Scientist: Which surface of the target, small ribosomal subunit protein bS6 from unclassified Nitrospirota, does this nanobody cover?

The target is: MPQLYESLFILRPSLADEDIPKMLDKVKATVERAGGTVEHLSNWGKRKLAYEIKQEKKGIYVQLNYRGNGAVVAELERLFRLDDAALKYLTVKVEDNKLPPAATEHAKEPEHGGVQ

The starting binder, numbered sequentially rather than by an antibody scheme, is: EVQLVESGGGLVQPGGSLRLSCAASGFSLSLSHIIGWVRRAPGKGEELVAYYIFFYGTTDYADSVKGRFTISADISKNTAYLQMNSLRVEDTAVYYCAKGNLNNILEFDHWGQGTLVTVSS

Predicted structure:
Amino acid sequence: MPQLYESLFILRPSLADEDIPKMLDKVKATVERAGGTVEHLSNWGKRKLAYEIKQEKKGIYVQLNYRGNGAVVAELERLFRLDDAALKYLTVKVEDNKLPPAATEHAKEPEHGGVQ
Amino acid sequence: EVQLVESGGGLVQPGGSLRLSCAASGFSLSLSHIIGWVRRAPGKGEELVAYYIFFYGTTDYADSVKGRFTISADISKNTAYLQMNSLRVEDTAVYYCAKGNLNNILEFDHWGQGTLVTVSS
Repeated sequence: MPQLYESLFILRPSLADEDIPKMLDKVKATVERAGGTVEHLSNWGKRKLAYEIKQEKKGIYVQLNYRGNGAVVAELERLFRLDDAALKYLTVKVEDNKLPPAATEHAKEPEHGGVQ
Repeated sequence: EVQLVESGGGLVQPGGSLRLSCAASGFSLSLSHIIGWVRRAPGKGEELVAYYIFFYGTTDYADSVKGRFTISADISKNTAYLQMNSLRVEDTAVYYCAKGNLNNILEFDHWGQGTLVTVSS
């Protein structure tokens, strides 16, 4: 069974509405041309960043799960390195026994707040 | 069901070391997640001792544990860790693993049951 990967990447918040789906299609096509299989792509939309990246305080977060090998990862990360729309990316191997919980539900704010 | 299960607590002498583990169950750890370790000592409030923001590679520590504790994670094994070195009596507490998300940094949405660490001679 091919290795499951997660890539999380941030796109510039100034991308035109028509360019976002083009970029996502390009990402999916890159995985598939390299011999991988896209399992899930989730566009979270524009969100605040943990810190400023390339003078941007917001970005479009996209989470991608796919199966393949190191060559697939290399081709996808090459796309992110070469495309100015990508502010940041990272890829990890993911454990294959995942069950999606009720992750679409908002969790209640915990009583155990961290102090910061 | 989303669960975090801590292990590795126990009794240790001052100056000793322990490694806590936090295994995720019912979901996979993801680059979108943040893992924190929070401790509660008897008669005291909660203290966030360490956190790790996976996507940014950012770790930070409470001043009381800097240089002695190291947080880490292995997403492929669905587990996070807290290496605790040079333990002191004041580190005695129940240690909780907590998970948050990038959108609400340090607002944890799931907590483990805790593992007791006792530092005494």

Colleague: The modelled site is a sheet face mixing hydrophobic and charged side chains, plus adjoining loops and the C-terminal tail, although the starting binder cannot be placed reliably. All structures and binding effects here are computed; no binder was made or tested.

Scientist: Is the interaction likely to be reinforced by mutating phenylalanine 55 to tryptophan, in the binder's CDR2?

Colleague: No, it is predicted to be undermined. Tryptophan is bulkier, but neither binder has a reliable placement, so contacts cannot tell us why.

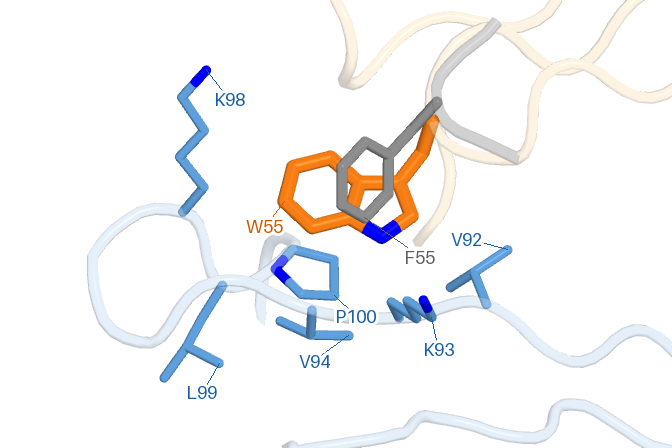
Phenylalanine 55 to tryptophan, with the old side chain gray, the new one orange, and target residues including Val92, Val94 and Leu99 blue. Each close-up shows one of several predicted models, with close polar atoms joined by dashes; the description keeps to bonds found in a majority of the models.

Scientist: After tyrosine 56 to valine, also in CDR2, does it bind more or less avidly?

Colleague: Less avidly, the prediction suggests. Valine lacks the ring and hydroxyl, though the binding geometry remains uncertain.

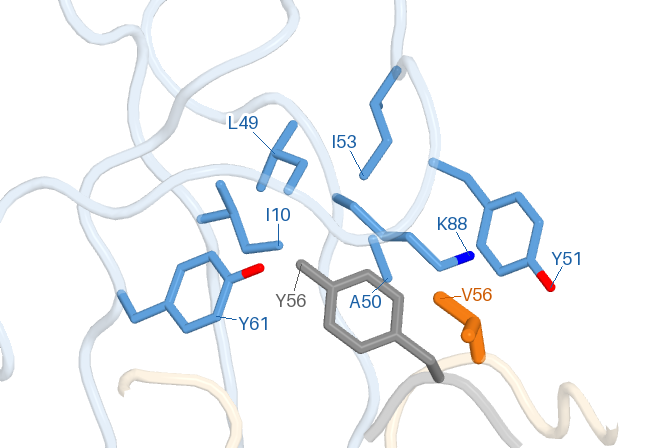
Tyrosine 56 to valine, with target Ala50, Tyr51 and Tyr61.

Scientist: Would you rate tyrosine 56 to glutamate positive, negative or null for affinity?

Colleague: Negative, as predicted. An acid replaces the aromatic ring, again with no trustworthy contacts to interpret.

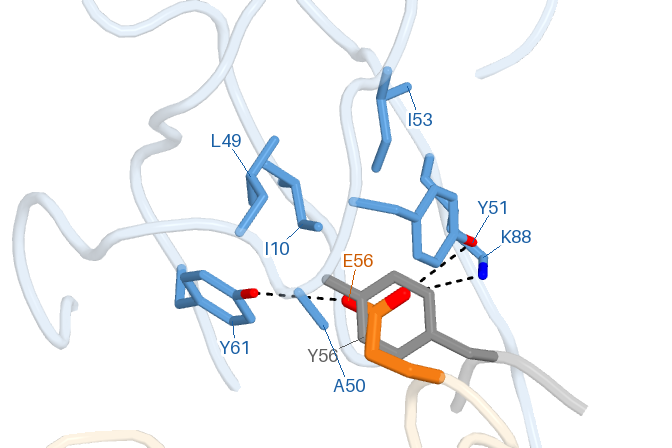
Tyrosine 56 to glutamate, with target Tyr51, Tyr61 and Lys88.

Scientist: Rank histidine 110 to methionine, in CDR3, against the parent, our best design so far.

Colleague: Their predicted binding looks equivalent. Neither docks convincingly enough to reveal this position's role, and histidine stays.

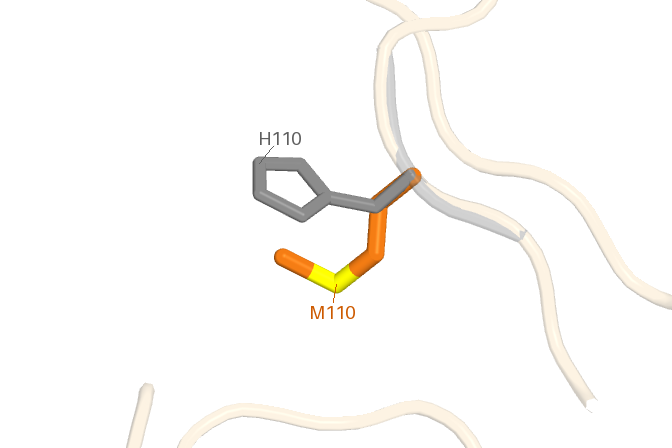
Histidine 110 to methionine, with no target residue close enough to draw.

Scientist: Is binding likely reinforced by serine 32 to phenylalanine, in CDR1?

Colleague: No, it is expected to weaken. A large ring might crowd a spot suited to serine, but no dependable structure confirms that.

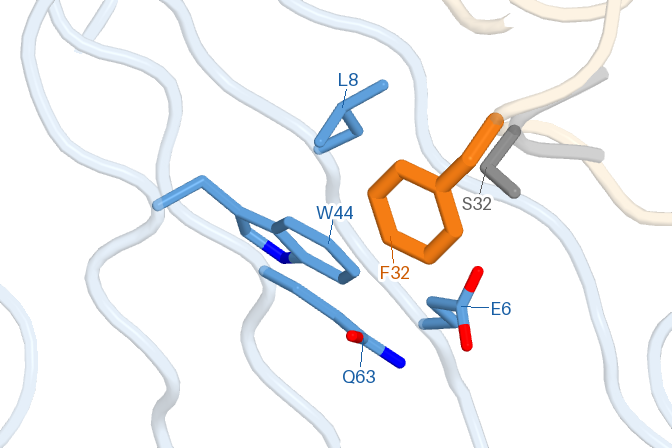
Serine 32 to phenylalanine, with target Glu6, Leu8 and Trp44.

Scientist: With phenylalanine 55 to leucine, is binding more or less avid?

Colleague: Less avid, by prediction. Hydrophobic character alone seems insufficient here, though the contacts are unresolved.

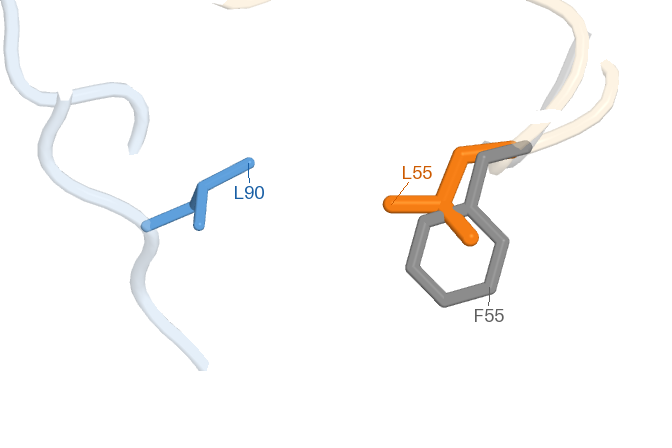
Phenylalanine 55 to leucine, with target Leu90.

Scientist: How do you rate tyrosine 56 to aspartate?

Colleague: Negative for predicted affinity. The shorter acid loses out as glutamate does, without a clear placement, so the starting design remains the parent.

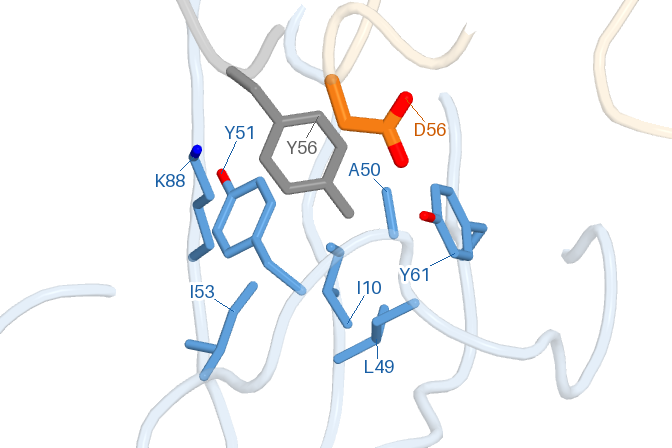
Tyrosine 56 to aspartate, with target Ala50, Tyr61 and Lys88.

Scientist: Which binds more strongly, glycine 57 to glutamine in CDR2, or the parent?

Colleague: The variant is predicted stronger and becomes the parent. The binder now has a credible placement, with its Gln57 resting against target Leu90. The added side chain may supply packing, and replacing glycine may also steady the loop.

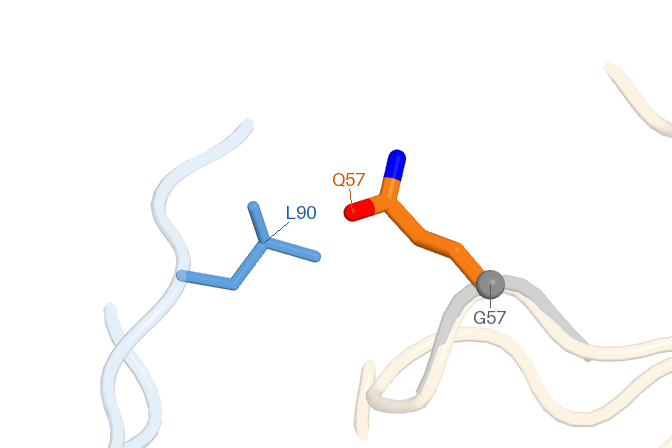
Glycine 57 to glutamine, with target Leu90.

Scientist: Is the interaction likely reinforced by asparagine 103 to glutamate, in CDR3?

Colleague: Yes, in the prediction, and the mutation carries forward. Asparagine already lies against target Arg47. Glutamate keeps that contact and adds a salt bridge to it, so pairing opposite charges plausibly explains the gain.

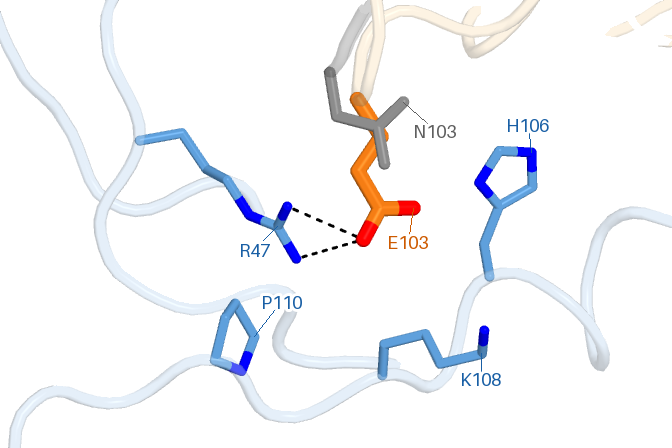
Asparagine 103 to glutamate, with target Arg47, His106 and Lys108.

Scientist: After tyrosine 56 to threonine, does it bind more or less avidly?

Colleague: Far less avidly, as modelled. The parent's Tyr56 nestles against target Ala50, Tyr51 and Lys88, and hydrogen bonds to the Ala50 backbone and to Tyr61. Threonine is probably too short to do the same, and the variant has no reliable placement.

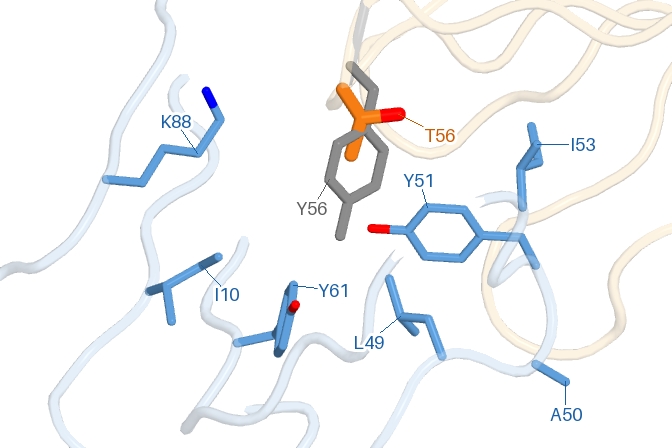
Tyrosine 56 to threonine, with target Ala50, Tyr51, Tyr61 and Lys88.

Scientist: Rate serine 28 to leucine, in CDR1.

Colleague: Positive for computed affinity, so this is the new parent. Serine only grazes target Glu95, Leu99, Pro100 and Pro101, whereas leucine settles against Glu95, Asp96 and Leu99. Its larger nonpolar side chain probably buries surface that serine can hardly reach.

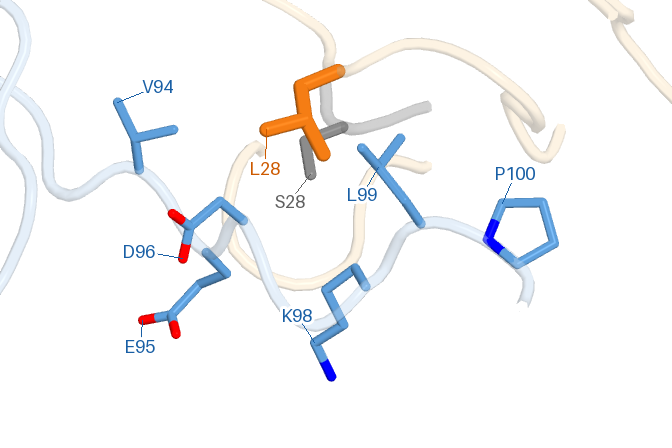
Serine 28 to leucine, with target Glu95, Asp96 and Leu99.

Scientist: How does phenylalanine 55 to tyrosine rank against that parent?

Colleague: The parent is predicted to bind far more strongly. Its Phe55 sits among target Leu8, Ile10, Tyr61, Lys88, Tyr89 and Leu90. This largely hydrophobic patch may offer an added hydroxyl neither room nor a partner, and the variant's position becomes uncertain.

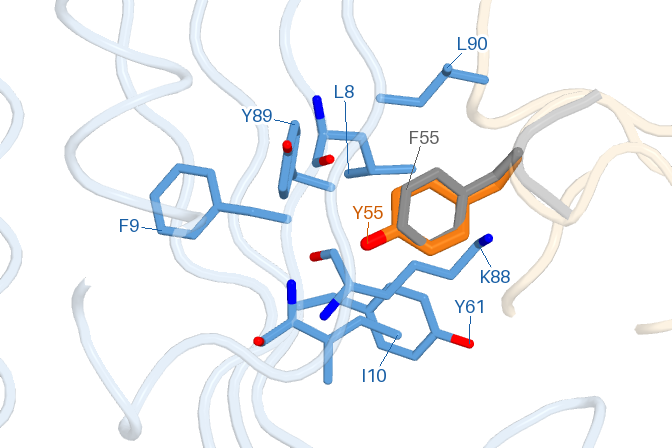
Phenylalanine 55 to tyrosine, with target Leu8, Ile10, Tyr61 and Leu90.

Scientist: Is serine 30 to tyrosine, in CDR1, likely to reinforce binding?

Colleague: No, it is predicted to undermine it severely. Serine brushes target Glu6 and Gln63, while tyrosine presses against Glu6. The binder shifts, and its Leu28 loses target Asp96. Its Glu103 regains the salt bridge to target Arg47, absent in the current parent, but that apparently cannot offset accommodating the ring.

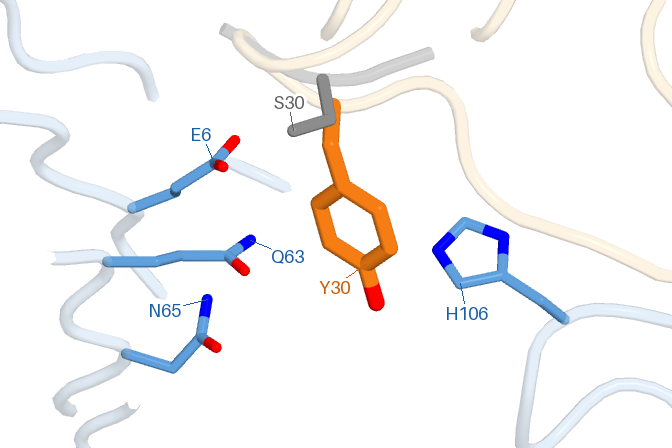
Serine 30 to tyrosine, with target Glu6 and Gln63.

Scientist: Does tyrosine 56 to methionine make binding more or less avid?

Colleague: Much less avid, the prediction says. Methionine touches target Tyr51, Ile53 and Lys88, but gives up both of tyrosine's hydrogen bonds. Binder Leu28 also loses target Asp96, and binder Leu102 loses target Trp44. Flexible packing seems a poor substitute for a ring bearing a hydroxyl.

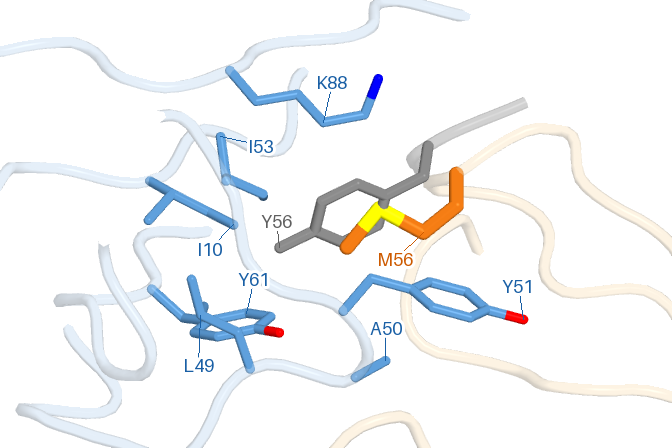
Tyrosine 56 to methionine, with target Tyr51, Ile53 and Lys88.

Scientist: Is isoleucine 105 to glycine, in CDR3, positive, negative or null?

Colleague: Positive for predicted affinity, and it is kept. Isoleucine contacts target Ala50, while glycine has no lasting contact. The binder shifts: its Tyr56 gains packing against target Tyr61, which its Leu102 leaves, and its Glu103 gains a backbone hydrogen bond to target Arg47. The benefit is probably indirect, with a smaller, more flexible residue letting others settle.

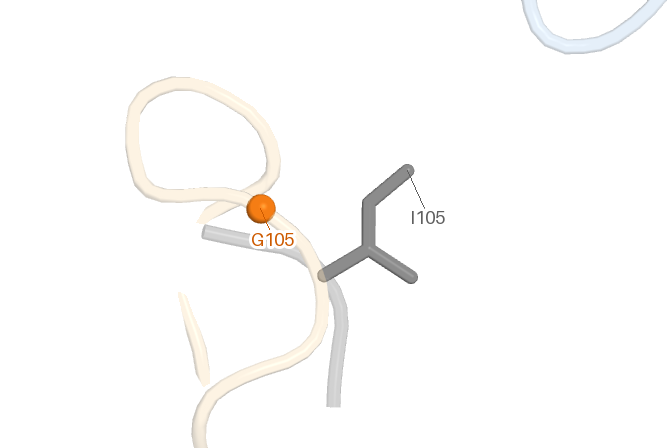
Isoleucine 105 to glycine, with no target residue close enough to draw.

Scientist: Rank leucine 102 to lysine, also in CDR3, against the parent.

Colleague: The parent is far stronger in the prediction. Its Leu102 leans on target Trp44, and with lysine the binder no longer docks convincingly. Putting a charge into that nonpolar contact may be costly.

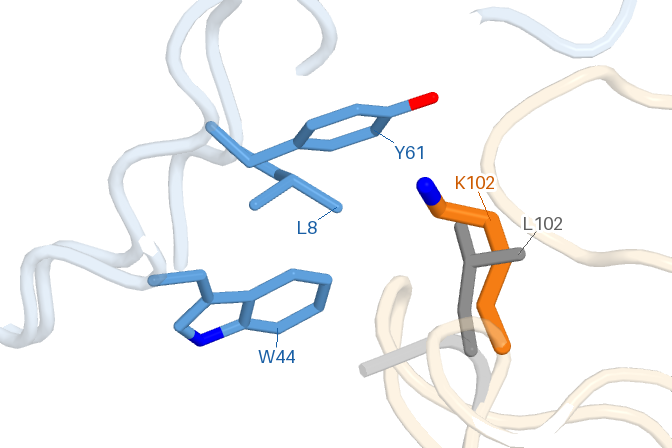
Leucine 102 to lysine, with target Leu8, Trp44 and Tyr61.

Scientist: Is the interaction likely reinforced by phenylalanine 55 to glutamate?

Colleague: No, it is expected to be greatly undermined. The ring that covers target Leu8, Ile10 and Leu90 is gone, and no dependable placement remains. A carboxylate would presumably pay heavily for shedding water there.

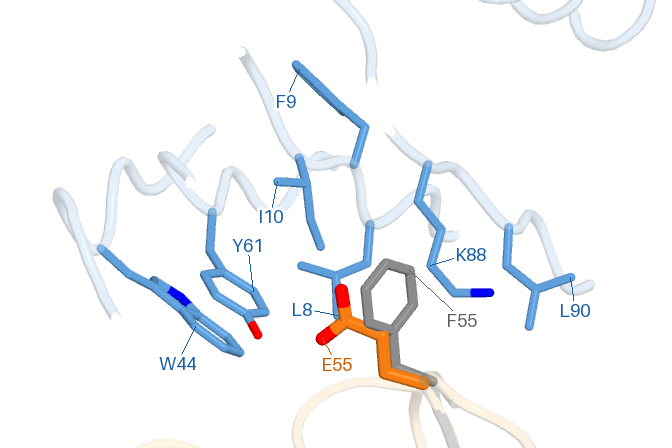
Phenylalanine 55 to glutamate, with target Leu8, Ile10 and Leu90.

Scientist: After glutamate 103 to alanine, does it bind more or less avidly?

Colleague: Apparently neither; predicted binding looks unchanged, and glutamate stays. Both residues contact target Trp44 and make a backbone hydrogen bond to target Arg47. Alanine also touches target Ala107, while the binder shifts and its Leu28 loses target Val94. The charge therefore seems dispensable in this parent.

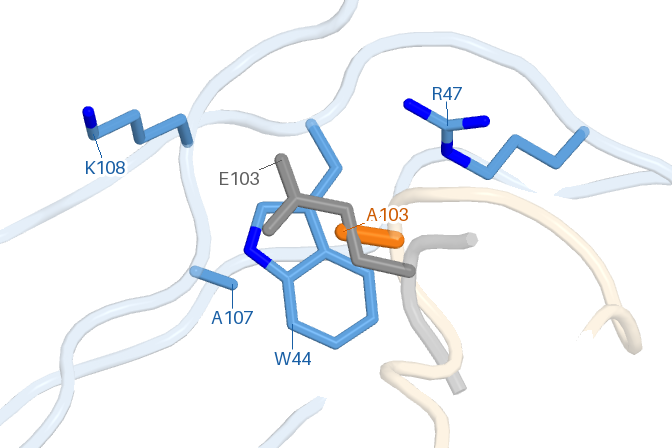
Glutamate 103 to alanine, with target Trp44, Arg47 and Ala107.

Scientist: Which design ranks best overall?

Colleague: The one combining serine 28 to leucine, glycine 57 to glutamine, asparagine 103 to glutamate and isoleucine 105 to glycine. It is predicted to bind far better than the start, with moderate confidence in the interface.

Its sequence is: EVQLVESGGGLVQPGGSLRLSCAASGFLLSLSHIIGWVRRAPGKGEELVAYYIFFYQTTDYADSVKGRFTISADISKNTAYLQMNSLRVEDTAVYYCAKGNLENGLEFDHWGQGTLVTVSS

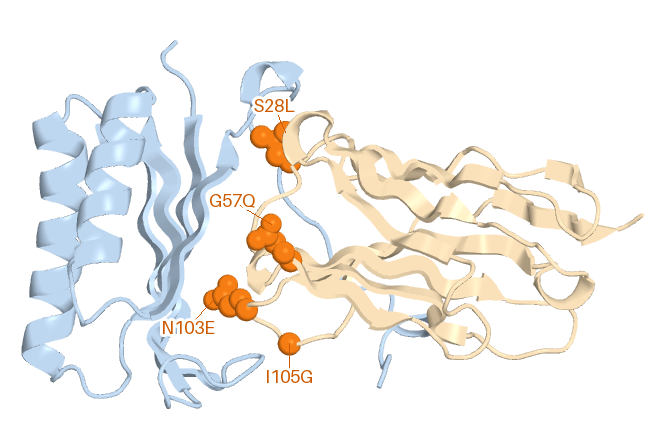
The whole final complex, with the target pale blue, the binder pale orange and the side chains that differ from the start as orange spheres.

Scientist: So what does this target want from a binder?

Colleague: The predictions favor two aromatic anchors in CDR2. Binder Phe55 covers the hydrophobic patch around target Leu8, Ile10 and Leu90, while binder Tyr56 combines packing with hydrogen bonds to target Ala50 and Tyr61. Every replacement tried at either position fares worse.

Around those anchors, they favor binder Gln57 against target Leu90, binder Leu28 against target Leu99, and binder Leu102 against target Trp44. Glycine is preferred to isoleucine at binder position 105. Position 103 accepts glutamate or alanine, both keeping the backbone hydrogen bond to target Arg47. They argue against bulky rings replacing binder Ser30 or Ser32, a hydroxyl or acid at 55, and lysine at 102.